The binder covered a patch on 7,8-dihydroneopterin aldolase made up of a short helical stretch, neighbouring strands and a proline-containing loop. It was a 94-residue minibinder, with its second helix lying along the loop and strands and its third against the target's helix.

Target sequence: MAMTTKIEVNGLRMQGYHGVFAQETRVGNLFSYDVEVIVPWLDAAGSDDISLTVSYADIVDVVREVNAEPSRLLEHLALRLRQALLGRFGEIEGGRVRVAKLTPPVAGSEMDSAAVVIEW

Starting binder sequence: GKSKIEKAVEKLSDEDKKDYKKNKSVVKSYKKNVRLIVELQAGDSDFSEEEKKEKAKELLKEVLELYFEEEIEEKNYDEGKVKLLKLLFEEMLQ

Predicted starting complex, target first:
Amino acid sequence: MAMTTKIEVNGLRMQGYHGVFAQETRVGNLFSYDVEVIVPWLDAAGSDDISLTVSYADIVDVVREVNAEPSRLLEHLALRLRQALLGRFGEIEGGRVRVAKLTPPVAGSEMDSAAVVIEW
Amino acid sequence: GKSKIEKAVEKLSDEDKKDYKKNKSVVKSYKKNVRLIVELQAGDSDFSEEEKKEKAKELLKEVLELYFEEEIEEKNYDEGKVKLLKLLFEEMLQ
Repeated sequence: MAMTTKIEVNGLRMQGYHGVFAQETRVGNLFSYDVEVIVPWLDAAGSDDISLTVSYADIVDVVREVNAEPSRLLEHLALRLRQALLGRFGEIEGGRVRVAKLTPPVAGSEMDSAAVVIEW
Repeated sequence: GKSKIEKAVEKLSDEDKKDYKKNKSVVKSYKKNVRLIVELQAGDSDFSEEEKKEKAKELLKEVLELYFEEEIEEKNYDEGKVKLLKLLFEEMLQ
């Protein structure tokens, strides 16, 4: 019976310049990121050794790096985030990313967010 | 009493009322968006509510100028529609 560890970063908000409209690429929107990574049971949990774990702070750094480079599509942004997490952490066995554009300017509609989710 | 904008909208055709409502919803989303950006930028800062409102107003002004220049101008609105949209912008910037 193998244990796994799920590490979550939820509701991470930052200004980003993703999109195709001028106001989006020049002024930006607020984005919310949820990240869940699944790793094997790490010896850090048993040993209290921070060098042996995937740090949620490192996940935040990956999100910040991905967010800093604009994408036109939320789907592409989400894919880039997944790929960056996999490239940064070799021990990931699965995960989920959610990228949400808050207060999206959709004509005729008022909504809190529009989001893309990738699970693997 | 009814505002100048409300009176003007009441006189529009059904088609033009729908168009106005679409523009209004987009502008409201922009106003919410810039406020969220300002709140995030303020973080733990000691910015007063008045300072945050002024920052959001300036940012919204830029957004609305871009919206007009990049999306509205190509729709070839007549002078009446442009005037109404500008009144909406003025109201949202207050």

All the structures here were computed, and the outcomes were judged from those modelled interfaces rather than measured. Each variant was made from the working design, meaning the best one up to that point. Substitutions always refer to the binder.

## Variant 1

Changing Lys22 to Glu, Tyr30 to Asp and Asn33 to Ser was predicted to improve binding. Glu22 still rested on target Ala107, and Asp30 kept the hydrogen bond to target Gln23 while giving up the tyrosine's contact with Pro105. Binder Ser29 also lost its packing against that proline.

Ser33 retained a hydrogen bond to target Asn29, lost those to the backbone of Gly28 and Leu30, and bonded to Thr103 through its own backbone. Smaller side chains may have let the helix settle differently, though no substitution was tested alone. All three were carried forward.

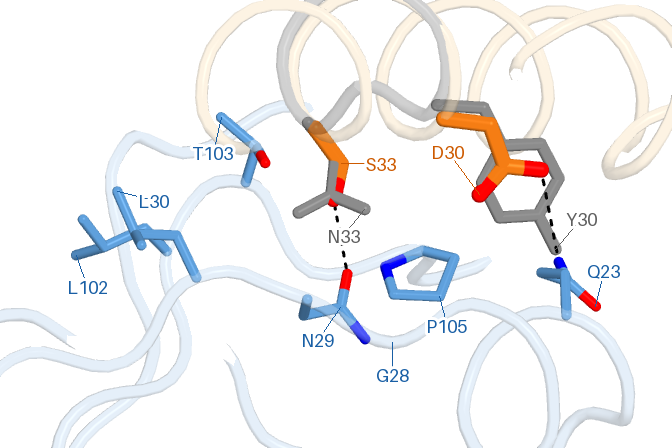
Asn33 to Ser and Tyr30 to Asp, with old side chains in gray, new ones in orange and target residues, including Gln23, Asn29 and Thr103, in blue. Here and below, any dashes link polar atoms that lie close in one sampled model; the text counts only contacts that most of the models share.

## Variant 2

With Glu62 to Tyr, predicted binding was greatly reduced. Glu62 had lain against target Val27, and the variant could not be placed reliably on the target. A rigid aromatic ring may fit poorly where a flexible side chain had sufficed. Glu62 stayed.

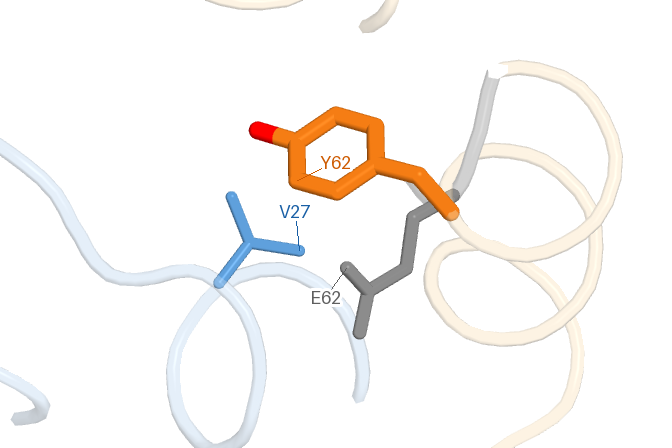
Glu62 to Tyr beside target Val27.

## Variant 3

Glu22 to Gln, Ile37 to Gln and Tyr67 to His together were predicted to impair binding severely. Gln22 added contact with target Gly108, and His67, like the tyrosine, only grazed target Gln23. Position 37 traded packing against target Gln15 and Asn29 for hydrogen bonds to Gln15 and the Gly28 backbone, while binder Glu71 lost target Phe21. New hydrogen bonds do not always repay the cost of removing water from polar groups, which may have been the problem here.

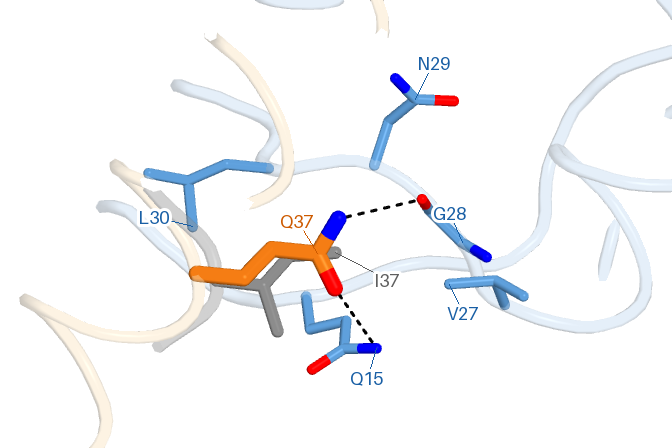
Ile37 to Gln among target Gln15, Gly28 and Asn29.

## Variant 4

The single substitution Lys28 to Arg gave a design predicted to bind better. Lysine already formed a salt bridge with target Glu110, and arginine kept it while also packing against that residue. Its broad, flat guanidinium group probably offered the glutamate more surface for the same charge. Arg28 joined the working design.

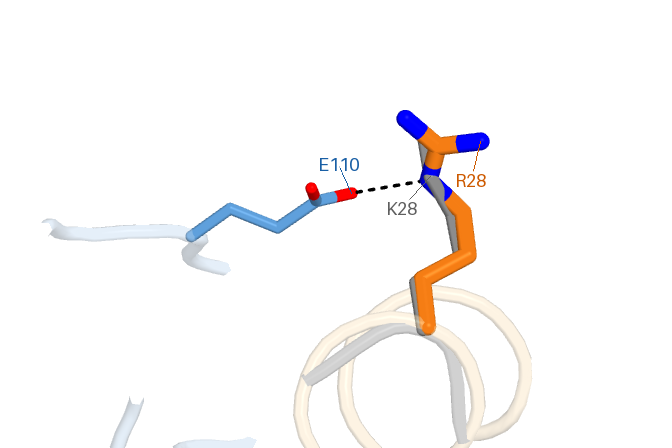
Lys28 to Arg next to target Glu110.

## Variant 5

Ser25 to Ala sharply reduced predicted binding. In the working design, the serine sat against target Gly108 and hydrogen-bonded to the backbone of Val106 and Gly108. With alanine, no dependable bound arrangement emerged. Losing the hydroxyl plausibly loosened the hold on the loop, at least with the rest of this sequence unchanged.

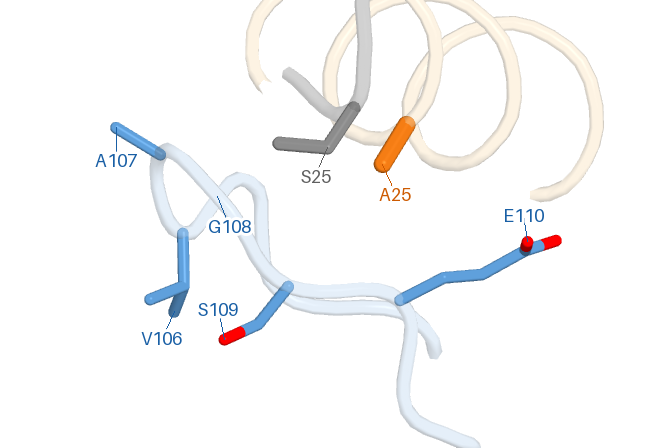
Ser25 to Ala against the target loop from Val106 to Glu110.

## Variant 6

When Ser25 to Ala was combined with Leu40 to Asn and Leu60 to Gly, predicted binding was essentially unchanged. Ala25 nestled against target Gly108 and Ser109. Binder Glu22 exchanged its contact with target Ala107 for a backbone-to-backbone hydrogen bond with Gly108, and binder Val26 gained target Val106. Asn40 kept target Leu30 but lost Met14, and position 60 had no lasting target contact before or after.

The loop could apparently be held without the serine hydroxyl, although the contacts did not explain why the other substitutions allowed this. None of the three was kept.

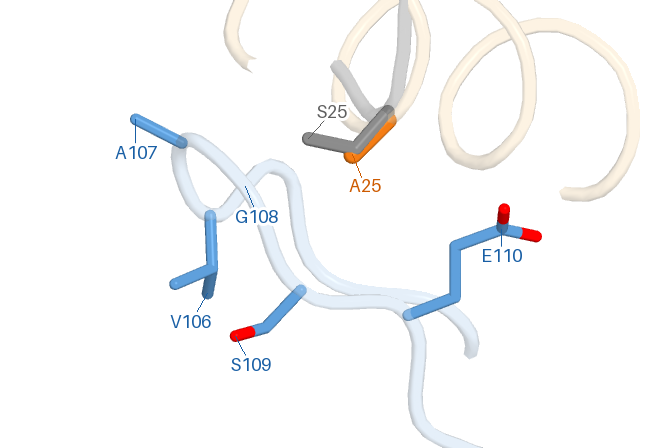
Ser25 to Ala with target Val106, Gly108 and Ser109 and their neighbours.

## Variant 7

A variant carrying Arg28 to Tyr, Ser29 to Met and Glu70 to Thr was predicted to bind far worse. It gave no trustworthy complex to inspect. Tyrosine could not replace the salt bridge to target Glu110, methionine may have crowded the loop that Ser29 only brushed, and threonine may have fallen short of target Ala22.

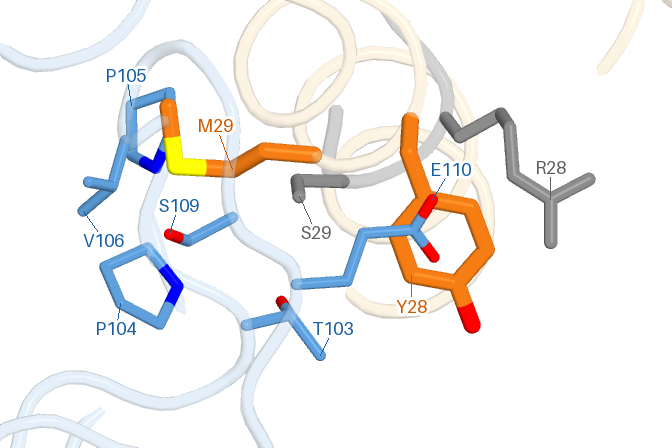
Ser29 to Met and Arg28 to Tyr, overlaid on the working design's pose near target Pro104, Pro105 and Glu110.

## Variant 8

Val26 to Leu, Ser29 to Asp and Tyr67 to Ser were predicted to impair binding heavily, and the binder's placement became uncertain. Val26 had fitted against target Pro105 and Ala107, whereas the other two positions made only glancing contact. Extra bulk at 26 or a negative charge close to target Glu110 could each have disturbed the fit.

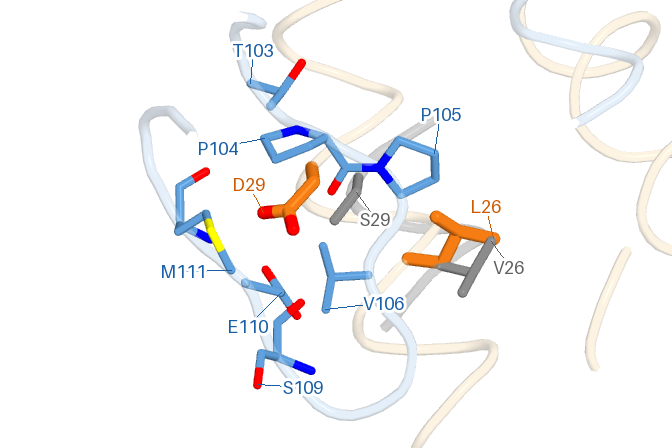
Ser29 to Asp and Val26 to Leu, laid onto the earlier pose beside target Pro105, Val106 and Glu110.

## Variant 9

After Arg28 to Met, Asp30 to Pro and Val63 to Ser, predicted binding fell steeply. No convincing docked structure was found. The old side chains had supplied the salt bridge to target Glu110, a hydrogen bond to Gln23, and packing against Gln23 and Val27. Proline, which lacks the backbone amide hydrogen, may also have distorted the second helix.

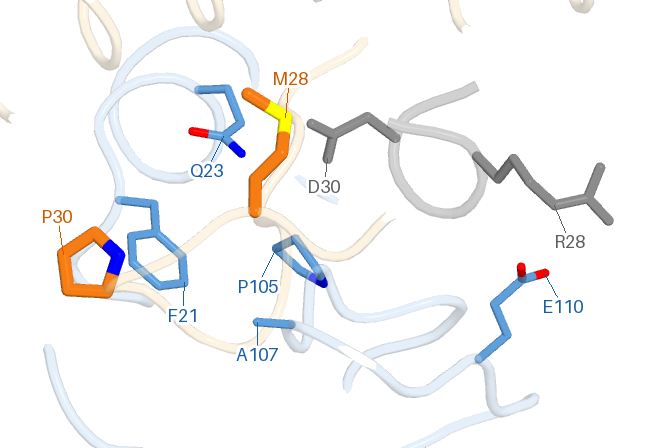
Asp30 to Pro and Arg28 to Met, superimposed on the earlier pose with target Gln23, Pro105 and Glu110.

## Variant 10

Leu40 to Phe, Val63 to Asn and Leu66 to Phe left predicted binding about where it was. Phe40 reached target Arg13 as well as Met14 and Leu30, and Phe66 added target Val27 to Ala22, Gln23 and Arg26. Asn63 kept the valine's partners. Touching more of the target brought no net benefit, and the working design stood.

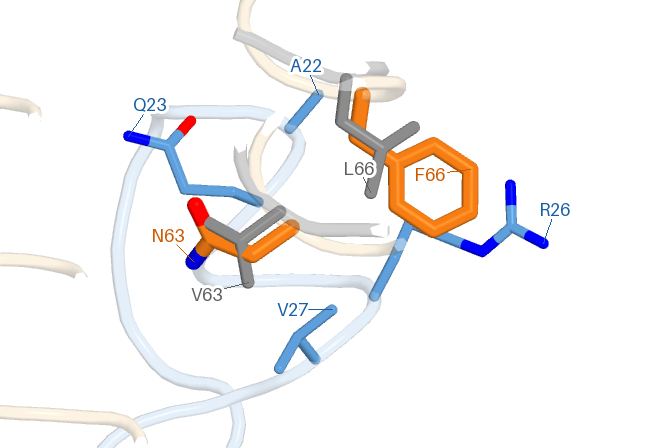
Leu66 to Phe and Val63 to Asn facing target Ala22, Gln23, Arg26 and Val27.

## Variant 11

With Leu40 to Asn, Lys52 to Val and Leu66 to Ile, predicted binding was improved. Asn40 again held target Leu30 and let go of Met14, while neither residue at 52 made steady contact. Ile66 met the same target residues as leucine had, Ala22, Gln23 and Arg26, but one helical turn away binder Glu70 gained a salt bridge to target Arg26. Isoleucine's different branching may have made room for that pairing, though its contribution was not isolated. All three substitutions entered the working design.

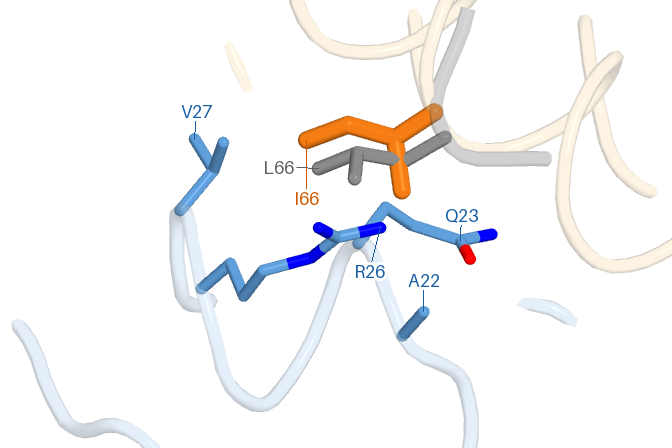
Leu66 to Ile against target Ala22, Gln23, Arg26 and Val27.

## Variant 12

The combination of Asn40 to Phe, Glu70 to Asp and Glu71 to Gln was predicted to bind much worse, with no reliable binding geometry. Phe40 had been tolerated in variant 10, which pointed tentatively to the other two. Aspartate keeps the charge but is a carbon shorter and might not have reached target Arg26, while Gln71 altered a side chain that had rested on target Phe21.

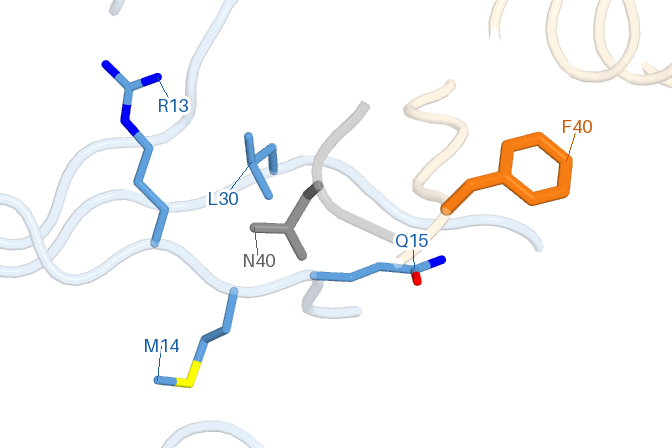
Asn40 to Phe, placed on the earlier pose near target Arg13, Met14, Gln15 and Leu30.

## Variant 13

Glu22 to Lys, Ser29 to Pro and Asp30 to Asn were predicted to impair binding greatly. Lys22 lost target Ala107, and Pro29 lost the hydrogen bond that Ser29 by then made to the backbone of target Pro104. Asn30 left target Gln23 for Pro105 and the Thr103 backbone. Binder Lys32 gained a salt bridge to target Asp112, but binder Ser25 lost its bonds to target Val106 and Gly108. The pattern suggested that the helix had shifted along the loop, possibly because of the proline.

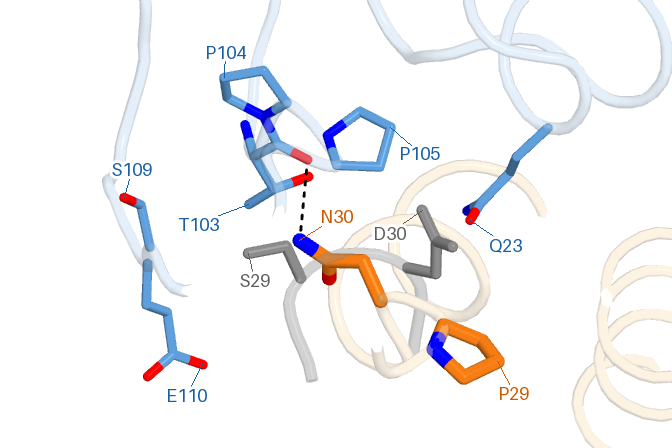
Asp30 to Asn and Ser29 to Pro with target Gln23, Thr103, Pro104 and Pro105.

## Variant 14

Substituting Glu22 to Ser, Asn40 to Leu and Glu62 to His reduced predicted binding by a wide margin. The old residues had touched target Ala107, Leu30 and Val27 respectively, and the new complex was too uncertain to read. Leu40 had served in earlier working designs, so Ser22 or another ring at position 62 seemed the likelier cause.

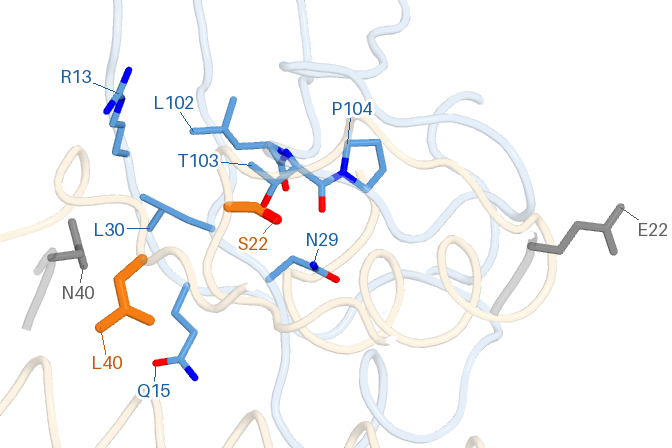
Asn40 to Leu and Glu22 to Ser, overlaid on the earlier pose with target residues including Gln15, Leu30 and Leu102.

## Variant 15

A design with Lys32 to Glu, Ile37 to Val and Glu70 to Lys was predicted to bind worse. Each charge reversal removed a salt bridge, from position 32 to target Glu110 and from position 70 to target Arg26. Val37 kept the isoleucine's partners and added target Leu30. Elsewhere, binder Ser29 lost its bond to target Pro104, and binder Glu71 came away from target Phe21. Mismatched charges were the simplest interpretation.

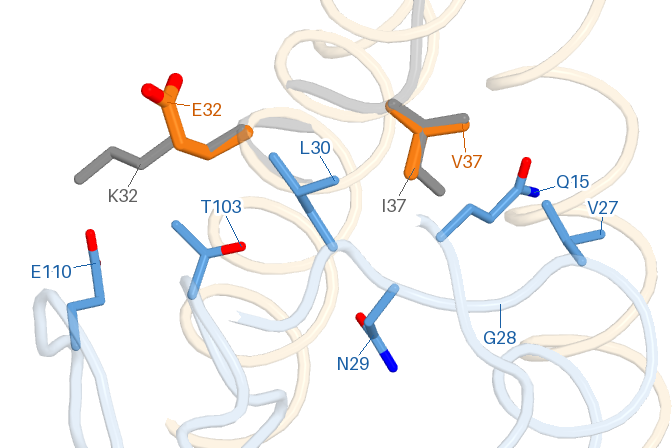
Ile37 to Val and Lys32 to Glu with target Gln15, Asn29, Thr103 and Glu110.

## Variant 16

On its own, Lys32 to Asn was predicted to impair binding severely. Lysine had stretched across target Thr103 and paired with Glu110, and without it the binder had no well-defined position. A short, neutral amide offers neither the reach nor the charge, so both may have mattered.

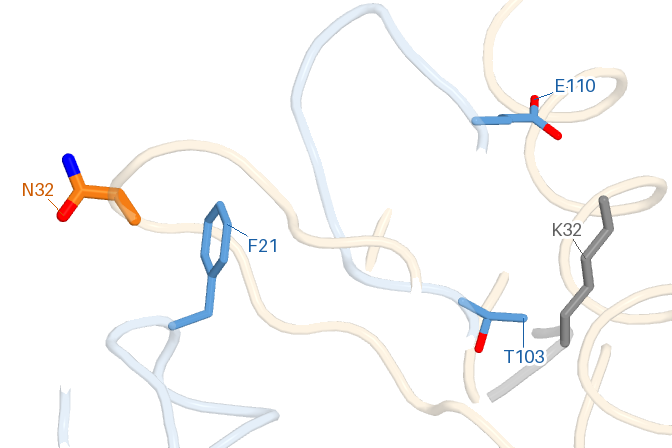
Lys32 to Asn, set onto the earlier pose with target Phe21, Thr103 and Glu110.

## Variant 17

For Ser33 to Pro, Ile66 to Val and Glu71 to Ser, predicted binding was far lower, and no credible complex resulted. Proline may have disrupted the helix where Ser33 bonded to target Asn29 and Thr103. The other substitutions shortened side chains that had covered the target's helix and Phe21, so the cause could not be narrowed down.

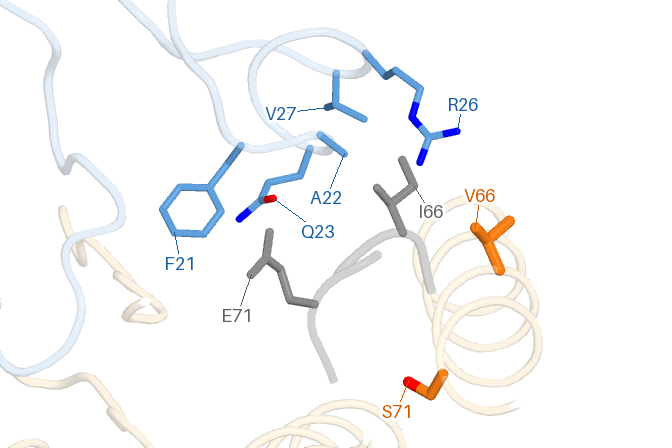
Ile66 to Val and Glu71 to Ser, laid over the earlier pose beside target Phe21, Ala22, Gln23 and Arg26.

## Variant 18

Ser25 to Thr, Asp44 to Ile and Phe89 to Met produced a variant predicted to bind far worse, without a dependable placement. Ser25 had been hydrogen-bonding to the backbone of target Val106, Gly108 and Ser109, where threonine's extra methyl group may not have fitted. Positions 44 and 89 had made no consistent target contact, but changing them could have affected the binder's own fold.

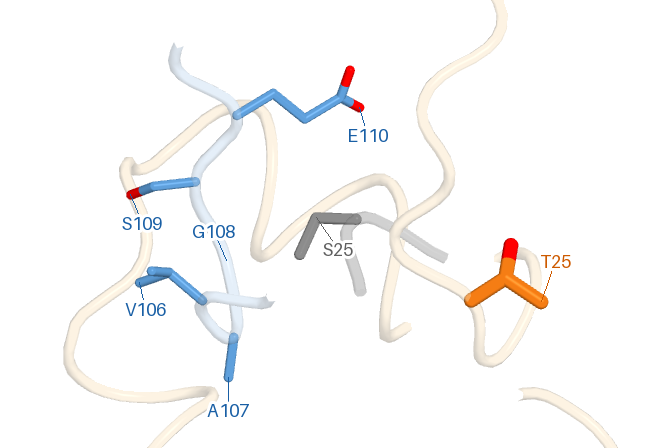
Ser25 to Thr, superimposed on the earlier pose along target Val106 to Glu110.

## The final design and what the target favored

The best design overall was variant 11, which had a confidently modelled interface and was predicted to bind far better than the starting binder. It carried Lys22 to Glu, Lys28 to Arg, Tyr30 to Asp, Asn33 to Ser, Leu40 to Asn, Lys52 to Val and Leu66 to Ile.

Final binder sequence: GKSKIEKAVEKLSDEDKKDYKENKSVVRSDKKSVRLIVENQAGDSDFSEEEVKEKAKELLKEVLEIYFEEEIEEKNYDEGKVKLLKLLFEEMLQ

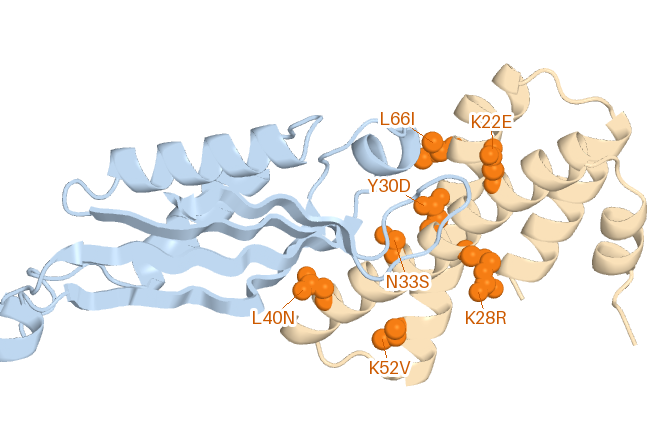
The whole final complex, with the target in pale blue, the binder in pale orange and side chains that differ from the start as orange spheres.

Along the target's loop, the predictions favored long, positive side chains facing Glu110, and single substitutions supported both binder Arg28 and Lys32. They also favored small residues nearby, with binder Ser25 and Ser29 bonding to the loop's backbone and Val26 supplying compact packing. Alanine at 25 was tolerated only in one combination. Short polar residues at binder positions 30 and 33 suited target Gln23, Asn29 and Thr103, while hydrophobic Leu36 and Ile37 on the binder covered the strands. Position 40 accepted varied chemistry, depending on the accompanying substitutions.

Against the target's helix, the preferred binder offered aliphatic Leu59, Val63 and Ile66 and a flexible Glu62, with Glu70 paired to target Arg26 and Tyr67 and Glu71 lying on target Phe21. The predictions argued against a ring at 62, prolines in the second helix, larger side chains at 25 and 29, and removing or reversing the charges at 28, 32 and 70. Most of those warnings came from combined substitutions, so the firmest were to avoid tyrosine at 62 and asparagine at 32.